The target was a putative NAD(P)H nitroreductase from a Porticoccaceae bacterium.

Target sequence: MMSKEFIKVMGNRQSFSRLFDPPPDTKLMKDILVASLRSPDHMGLRPYRFILISGEQRNKLGELFAEHKLDISVDENPEISHVAKQKAFRAPLIIVGIVSFQENQRVPRWEQKIAAAGVIHNIGLGVYASGFGSIWRTGDFASSDIVRKGLKVNSNEEIIGFLYVGSRPEKQRKLKPAAIDDFFSYWSD

Starting minibinder: MKEAYALLEEYAALGMSDEDYEQLRIFILFSANKLMDGFDFDDFLEYFEESESADLFDRLVEIFYG

Structure prediction before any mutation:
Amino acid sequence: MMSKEFIKVMGNRQSFSRLFDPPPDTKLMKDILVASLRSPDHMGLRPYRFILISGEQRNKLGELFAEHKLDISVDENPEISHVAKQKAFRAPLIIVGIVSFQENQRVPRWEQKIAAAGVIHNIGLGVYASGFGSIWRTGDFASSDIVRKGLKVNSNEEIIGFLYVGSRPEKQRKLKPAAIDDFFSYWSD
Amino acid sequence: MKEAYALLEEYAALGMSDEDYEQLRIFILFSANKLMDGFDFDDFLEYFEESESADLFDRLVEIFYG
């Protein structure tokens, strides 16, 4: 692999809020997922697990989203349920990222979250590099007790997000490069 | 809520696509019911950035969020 091609992938990666069928096929997706586990992970704890949701099983996730939005709503309106449910159909494939905290004197929980987030980020890079698209969402669904309970997220675990994966639209946004000096500086200065 | 819907109907009477109308109606519904999280809001921002209804969207944002 040429280093310039990898750097171009990193620099061109963007999120796509509109995602279509098909998702990456099973073989390609397996290759991406295996590679994604190379995320740095202090002491090799592997403090994470992921749930892949596709096809008709997205209906069950949508019901959890709908239940959550109705629970927090000021009034009961069945249209809220419908709109919330449709958010689970934003993409043909949804990957739920879960940090599974382990007690360890040398690896605090915030490092374990970083390791799990790195896996999701790696998946997004691999998906983009393969000609597909993704968007990583968190928000109130990720912190919802209803959604956590429905997905059987344990008390020592947290949802770190929902990665929606699918075919991307042909048109991509023009990206504005960040001004490097806004974020990076040499210490001695 | 009634102010927001009235404003929507005023703009719709002057010409509005069905898709814009539906998106604005859902925006009002979610805002009035305190359902809008940051990612819901981002979806609406993206939709209305190039929309002919962007002015009304901006006014609705001011009504609900100041």

All structures and outcomes below were predicted by a structural model, and none was verified by experiment.

## Design 1: D43G

Swapping D43 for glycine in the binder's third helix gave a large predicted loss against the starting design. The aspartate had formed salt bridges with target R90 and R137, and without it the binder could not be placed reliably. Glycine offers no charge to those arginines and tends to loosen a helix, so either effect may have contributed.

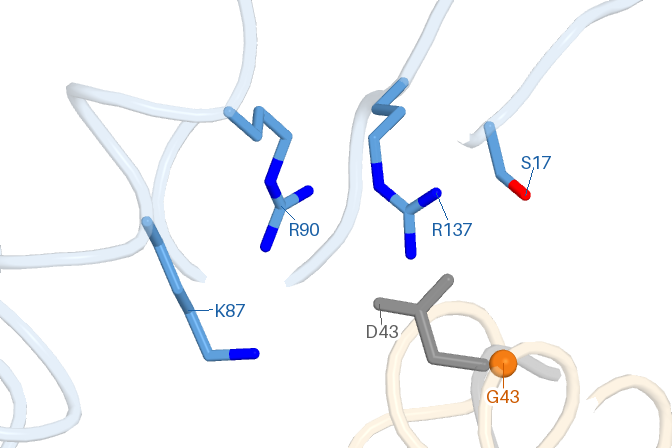
Binder swap D43G near target S17, K87, R90 and R137, with the old side chain in gray, the new one in orange and target residues in blue. Each close-up shows one of several predicted models, with close polar atoms joined by dashes; the text counts only contacts that most of the models share.

## Design 2: F30N

With F30N in helix 2, the binder scored far below the current lead, still the starting design. The phenylalanine ring had rested against target V83 and K87, whereas the variant had no dependable binding position. A small, polar asparagine was probably a poor cover for the valine and the lysine's hydrocarbon stem.

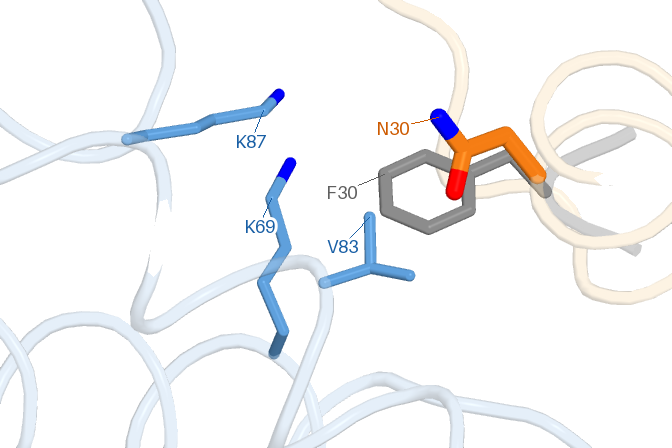
Binder swap F30N beside target K69, V83 and K87.

## Design 3: D37T

D37T, in the loop between binder helices 2 and 3, was computed to be unfavorable. D37 had lain against target D140 and hydrogen-bonded to its backbone, despite their like charges. Threonine removed that repulsion, yet the modelled complex became uncertain, suggesting that the aspartate contributed more than it cost.

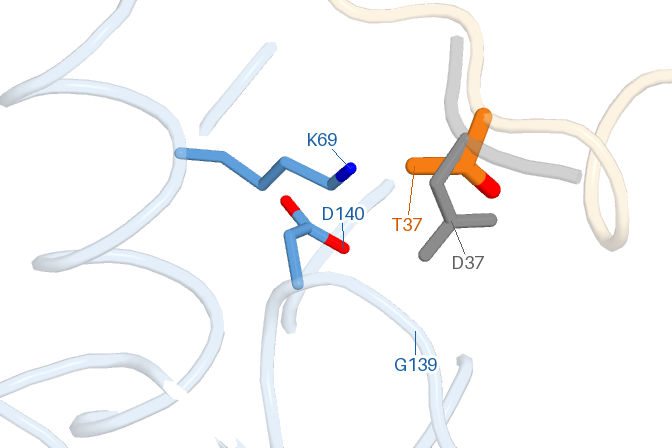
Binder swap D37T with target K69, G139 and D140.

## Design 4: F30I+F39A

Predicted binding was reduced by F30I+F39A. Binder I30 only grazed target V83 and no longer reached K87. In helix 3, F39 had covered target R137, T138 and G139, while alanine met only R137.

Elsewhere, binder N33 lost its hydrogen bonds to target S73 and the D75 backbone, and binder K34 left target V74. Binder D37 gained a salt bridge to target K69 and contact with G139. The smaller side chains may have let the binder shift, but neither swap could be blamed alone.

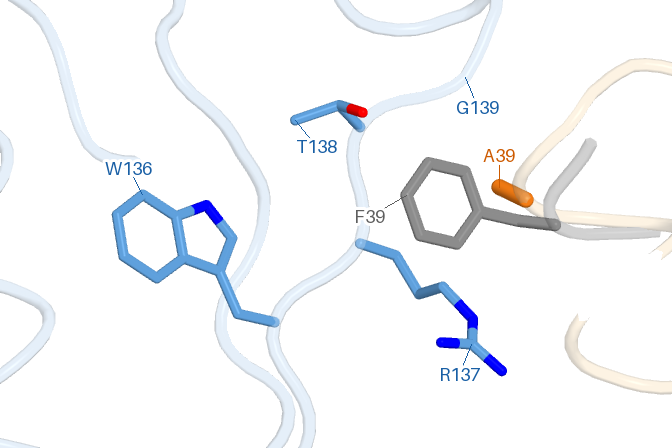
Binder swap F39A next to target W136, R137, T138 and G139.

## Design 5: F30Y+L35V+F39D

The combination F30Y+L35V+F39D was expected to be a much weaker binder. It altered the binder's F30 and F39 rings along with loop residue L35, which had nestled among target K69, I72, S73 and I80. No trustworthy arrangement emerged, so the contacts could not show which swap was responsible.

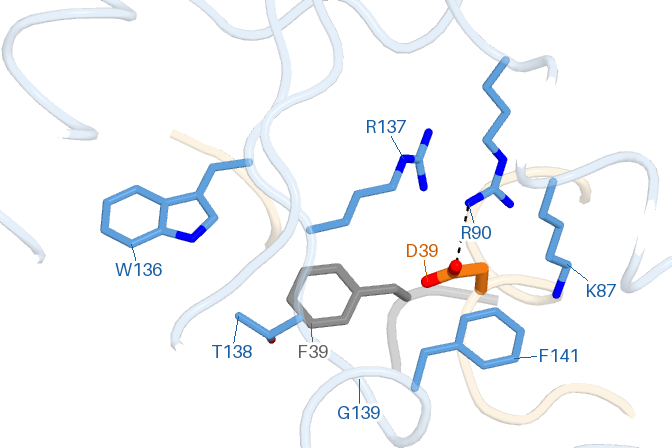
Binder swap F39D amid target K87, R90, W136 to G139, and F141.

## Design 6: D40N

A large predicted loss followed from D40N in helix 3. Binder D40 had bridged target K69 and K87, and the variant could not be positioned with confidence. Asparagine is nearly the same shape but neutral, which pointed to negative charge as what these lysines needed.

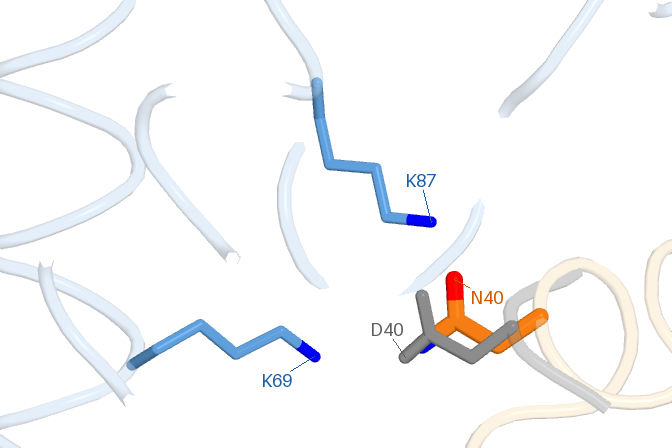
Binder swap D40N with target K69 and K87.

## Design 7: F39D+D58Y

F39D+D58Y scored above the starting design and became the current lead. Binder D39 kept the ring's contact with target R137 and made hydrogen bonds to the backbone of T138 and G139, where phenylalanine had only packed. Binder D37 also gained a salt bridge to target K69.

A carboxylate plausibly suited this basic patch with its accessible backbone. Position 58, in binder helix 4, had no lasting target contact before or after, making F39D the likelier cause, although it was not tested alone.

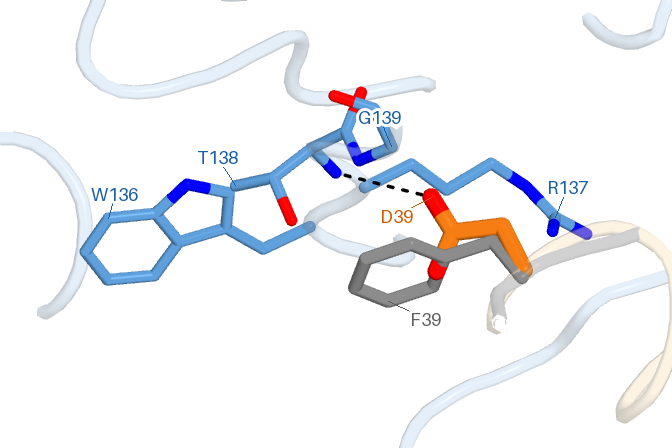
Binder swap F39D alongside target W136, R137, T138 and G139.

## Design 8: L35V

Adding L35V improved predicted binding, and the swap was carried forward. Valine preserved the binder loop's backbone hydrogen bond to target K69 and its packing against I72, S73 and I80, giving up only the packing against K69. The contacts did not explain the gain, though the shorter side chain may have fitted more easily.

Since L35V and F39D were both now in the current lead, F30Y became the main suspect in design 5, with the caveat that D58Y had been absent there.

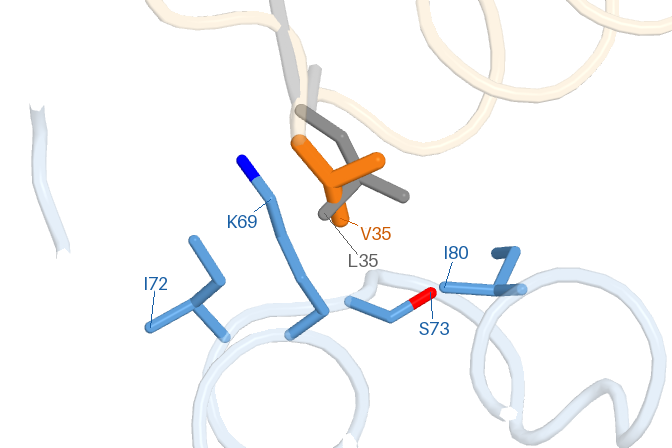
Binder swap L35V among target K69, I72, S73 and I80.

## Design 9: K34V+D37Y+E46N

K34V+D37Y+E46N was computed to be strongly unfavorable. Binder V34 still touched target V74. Binder Y37 leaned on target I72 and D140 but lacked the aspartate's salt bridge to K69 and hydrogen bond to the D140 backbone. In helix 3, E46 had hydrogen-bonded to target S17, whereas asparagine merely brushed S17 and R137.

Binder D40 also came close to the like charge of target D140. Lost polar bonds and added repulsion probably acted together.

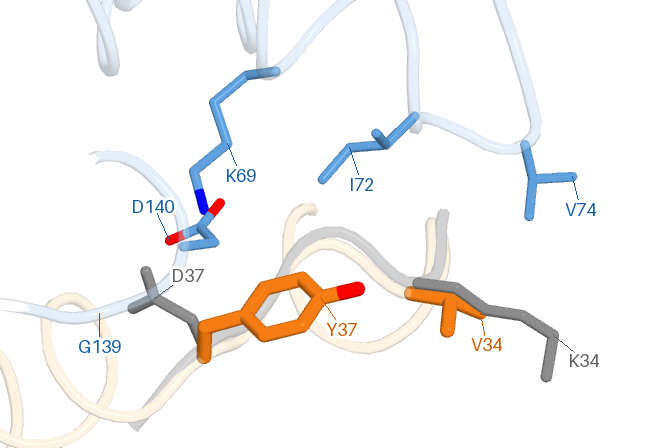
Binder swaps D37Y and K34V with target K69, I72, V74, G139 and D140.

## Design 10: L29K+D43E+E46H

The binder carrying L29K+D43E+E46H scored far below the current lead. In helix 2, L29 had lain across target E79 and I80, but lysine kept only E79. The longer acid at binder position 43 paired with target K87 and R90 instead of R90 and R137, while binder H46 retained the hydrogen bond to target S17. Uncovering I80 and losing a bridge to R137 were both plausible costs, but they could not be separated.

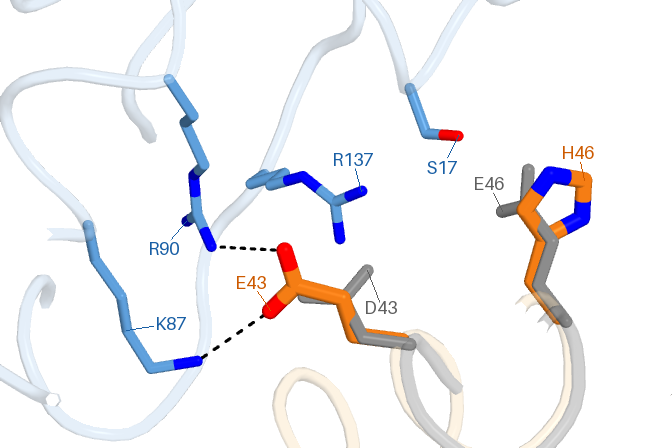
Binder swaps D43E and E46H near target S17, K87, R90 and R137.

## Design 11: F30I+K34V

F30I+K34V brought a predicted loss. In the current lead, binder F30 sat against target I80 and V83, which isoleucine scarcely reached. Binder V34 maintained contact with target V74. Binder N33 lost its bond to the target D75 backbone, and binder D39 lost a salt bridge that it made with target R137 in the current lead. As in design 4, isoleucine seemed too short to replace the ring, though again it came with another swap.

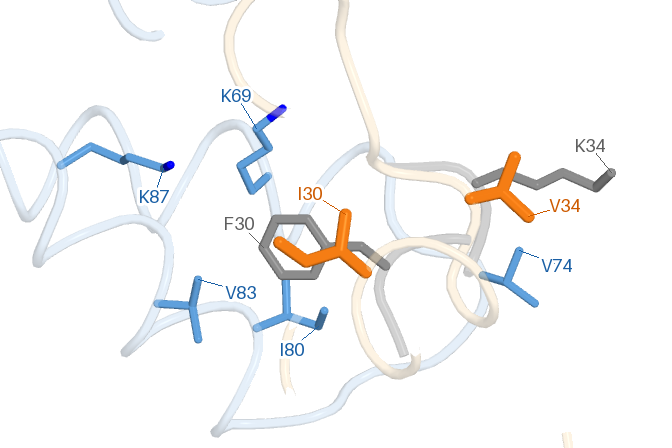
Binder swaps F30I and K34V beside target K69, V74, I80, V83 and K87.

## Design 12: L29Y+D39Q

Predicted binding was sharply reduced with L29Y+D39Q. Binder L29 had packed against target E79 and I80, and binder D39 had paired with target R90 and R137. The variant's placement was too uncertain to read new contacts. Tyrosine may have crowded helix 2's contact surface, glutamine's lack of charge may have hurt beside the arginines, or both.

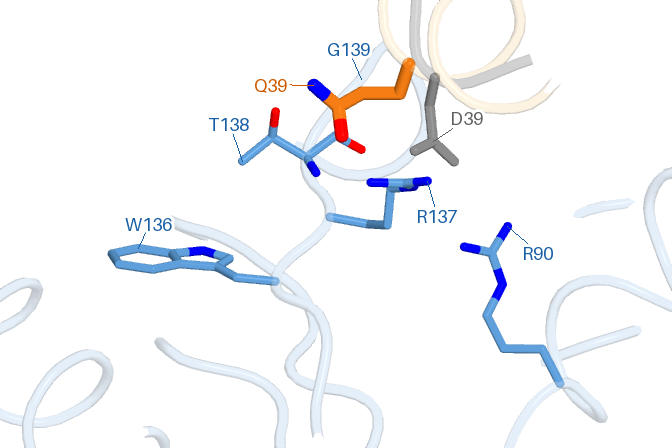
Binder swap D39Q with target R90 and W136 to G139.

## Design 13: M1S+E22Y+K34G

M1S+E22Y+K34G was expected to be a stronger binder, and all three swaps entered the current lead. In helix 2, E22 had sat near the like-charged target E79, while the neutral tyrosine lightly touched E79 and V83. Binder G34 gave up the lysine's packing against target V74 and just skimmed I72, and neighboring binder V35 gained packing against target K69. Binder position 1 made no persistent contact in either form.

Relief of repulsion or a more adaptable loop could have explained the gain, but no swap was isolated.

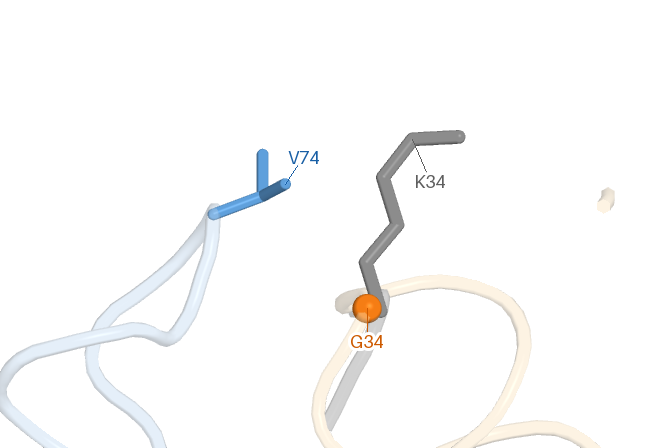
Binder swap K34G next to target V74.

## Design 14: E10Q+R59E

E10Q+R59E left predicted binding essentially unchanged and was not adopted. These positions, in binder helices 1 and 4, did not steadily engage the target before or after, which probably explained why altering their charges mattered so little.

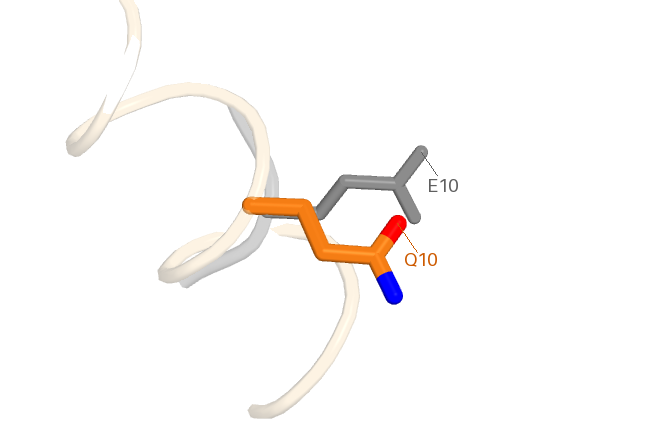
Binder swap E10Q, with no target residue near enough to draw.

## Design 15: D40K+D43H

For D40K+D43H, the predicted loss was large. In the current lead, binder D40 formed salt bridges with target K69 and K87, and binder D43 with target K87, R90 and R137. The variant yielded no reliable complex. A positive lysine and a mostly neutral histidine were presumably ill matched to this basic surface, consistent with designs 1 and 6.

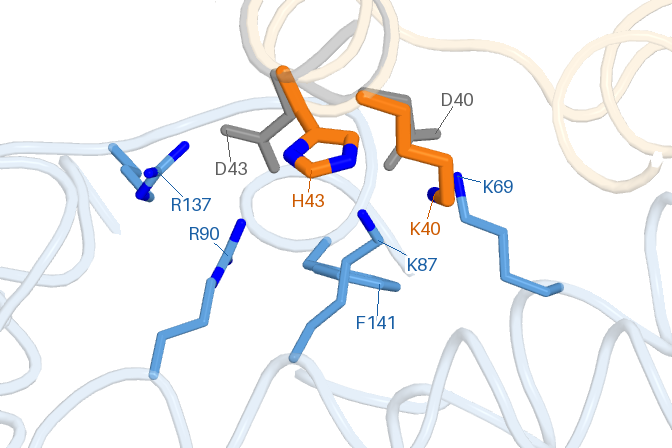
Binder swaps D43H and D40K laid onto the earlier design's pose, with target K69, K87, R90, R137 and F141.

## Design 16: F30E+D39W

F30E+D39W scored below the current lead. Binder E30 traded the ring's packing against target I80 and V83 for a salt bridge to K87. Binder W39 lost the salt bridges to target R90 and R137, instead lying against I135, R137 and T138 and hydrogen-bonding to T138.

Binder D40 picked up a bridge to target R90, but binder I26, L29 and V35 lost contact with target E79, N77 and I80, respectively. The new interactions apparently did not repay the lost packing and charge pairing.

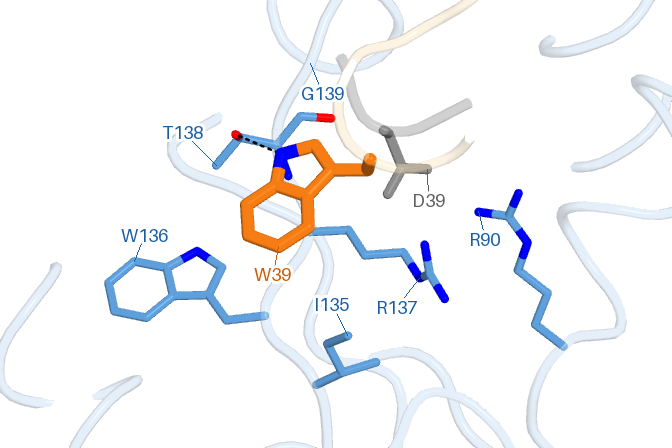
Binder swap D39W amid target R90 and I135 to G139.

## What the predictions favored

Design 13 was the best overall and was expected to be a much stronger binder than the start. It carried M1S+E22Y+K34G+L35V+F39D+D58Y.

Final sequence: SKEAYALLEEYAALGMSDEDYYQLRIFILFSANGVMDGDDFDDFLEYFEESESADLFYRLVEIFYG

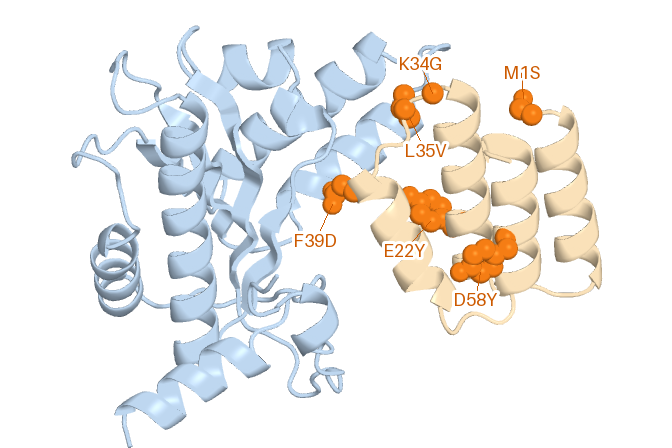
The whole final complex, with the target in pale blue, the binder in pale orange and side chains that differ from the start as orange spheres.

The predictions favored an acidic face on binder helix 3, with aspartates at 39, 40 and 43 meeting target K69, K87, R90 and R137. Single swaps supported D40 and D43 most directly. Binder D37 extended this network, and binder E46 hydrogen-bonded to target S17.

They also favored hydrophobic cover for target I72, I80 and V83, supplied by binder L29, F30 and a compact V35. Every design that replaced F30 scored lower. Binder R25 paired with target E79, and binder N33 bonded to target S73, V74 and D75, though neither was varied.

The changes to avoid were removing or reversing the acidic face's charge and replacing binder F30 or D37. On weaker evidence from combined swaps, the predictions also favored keeping binder L29 and E46, using glycine at 34, and placing a neutral residue at 22, opposite target E79.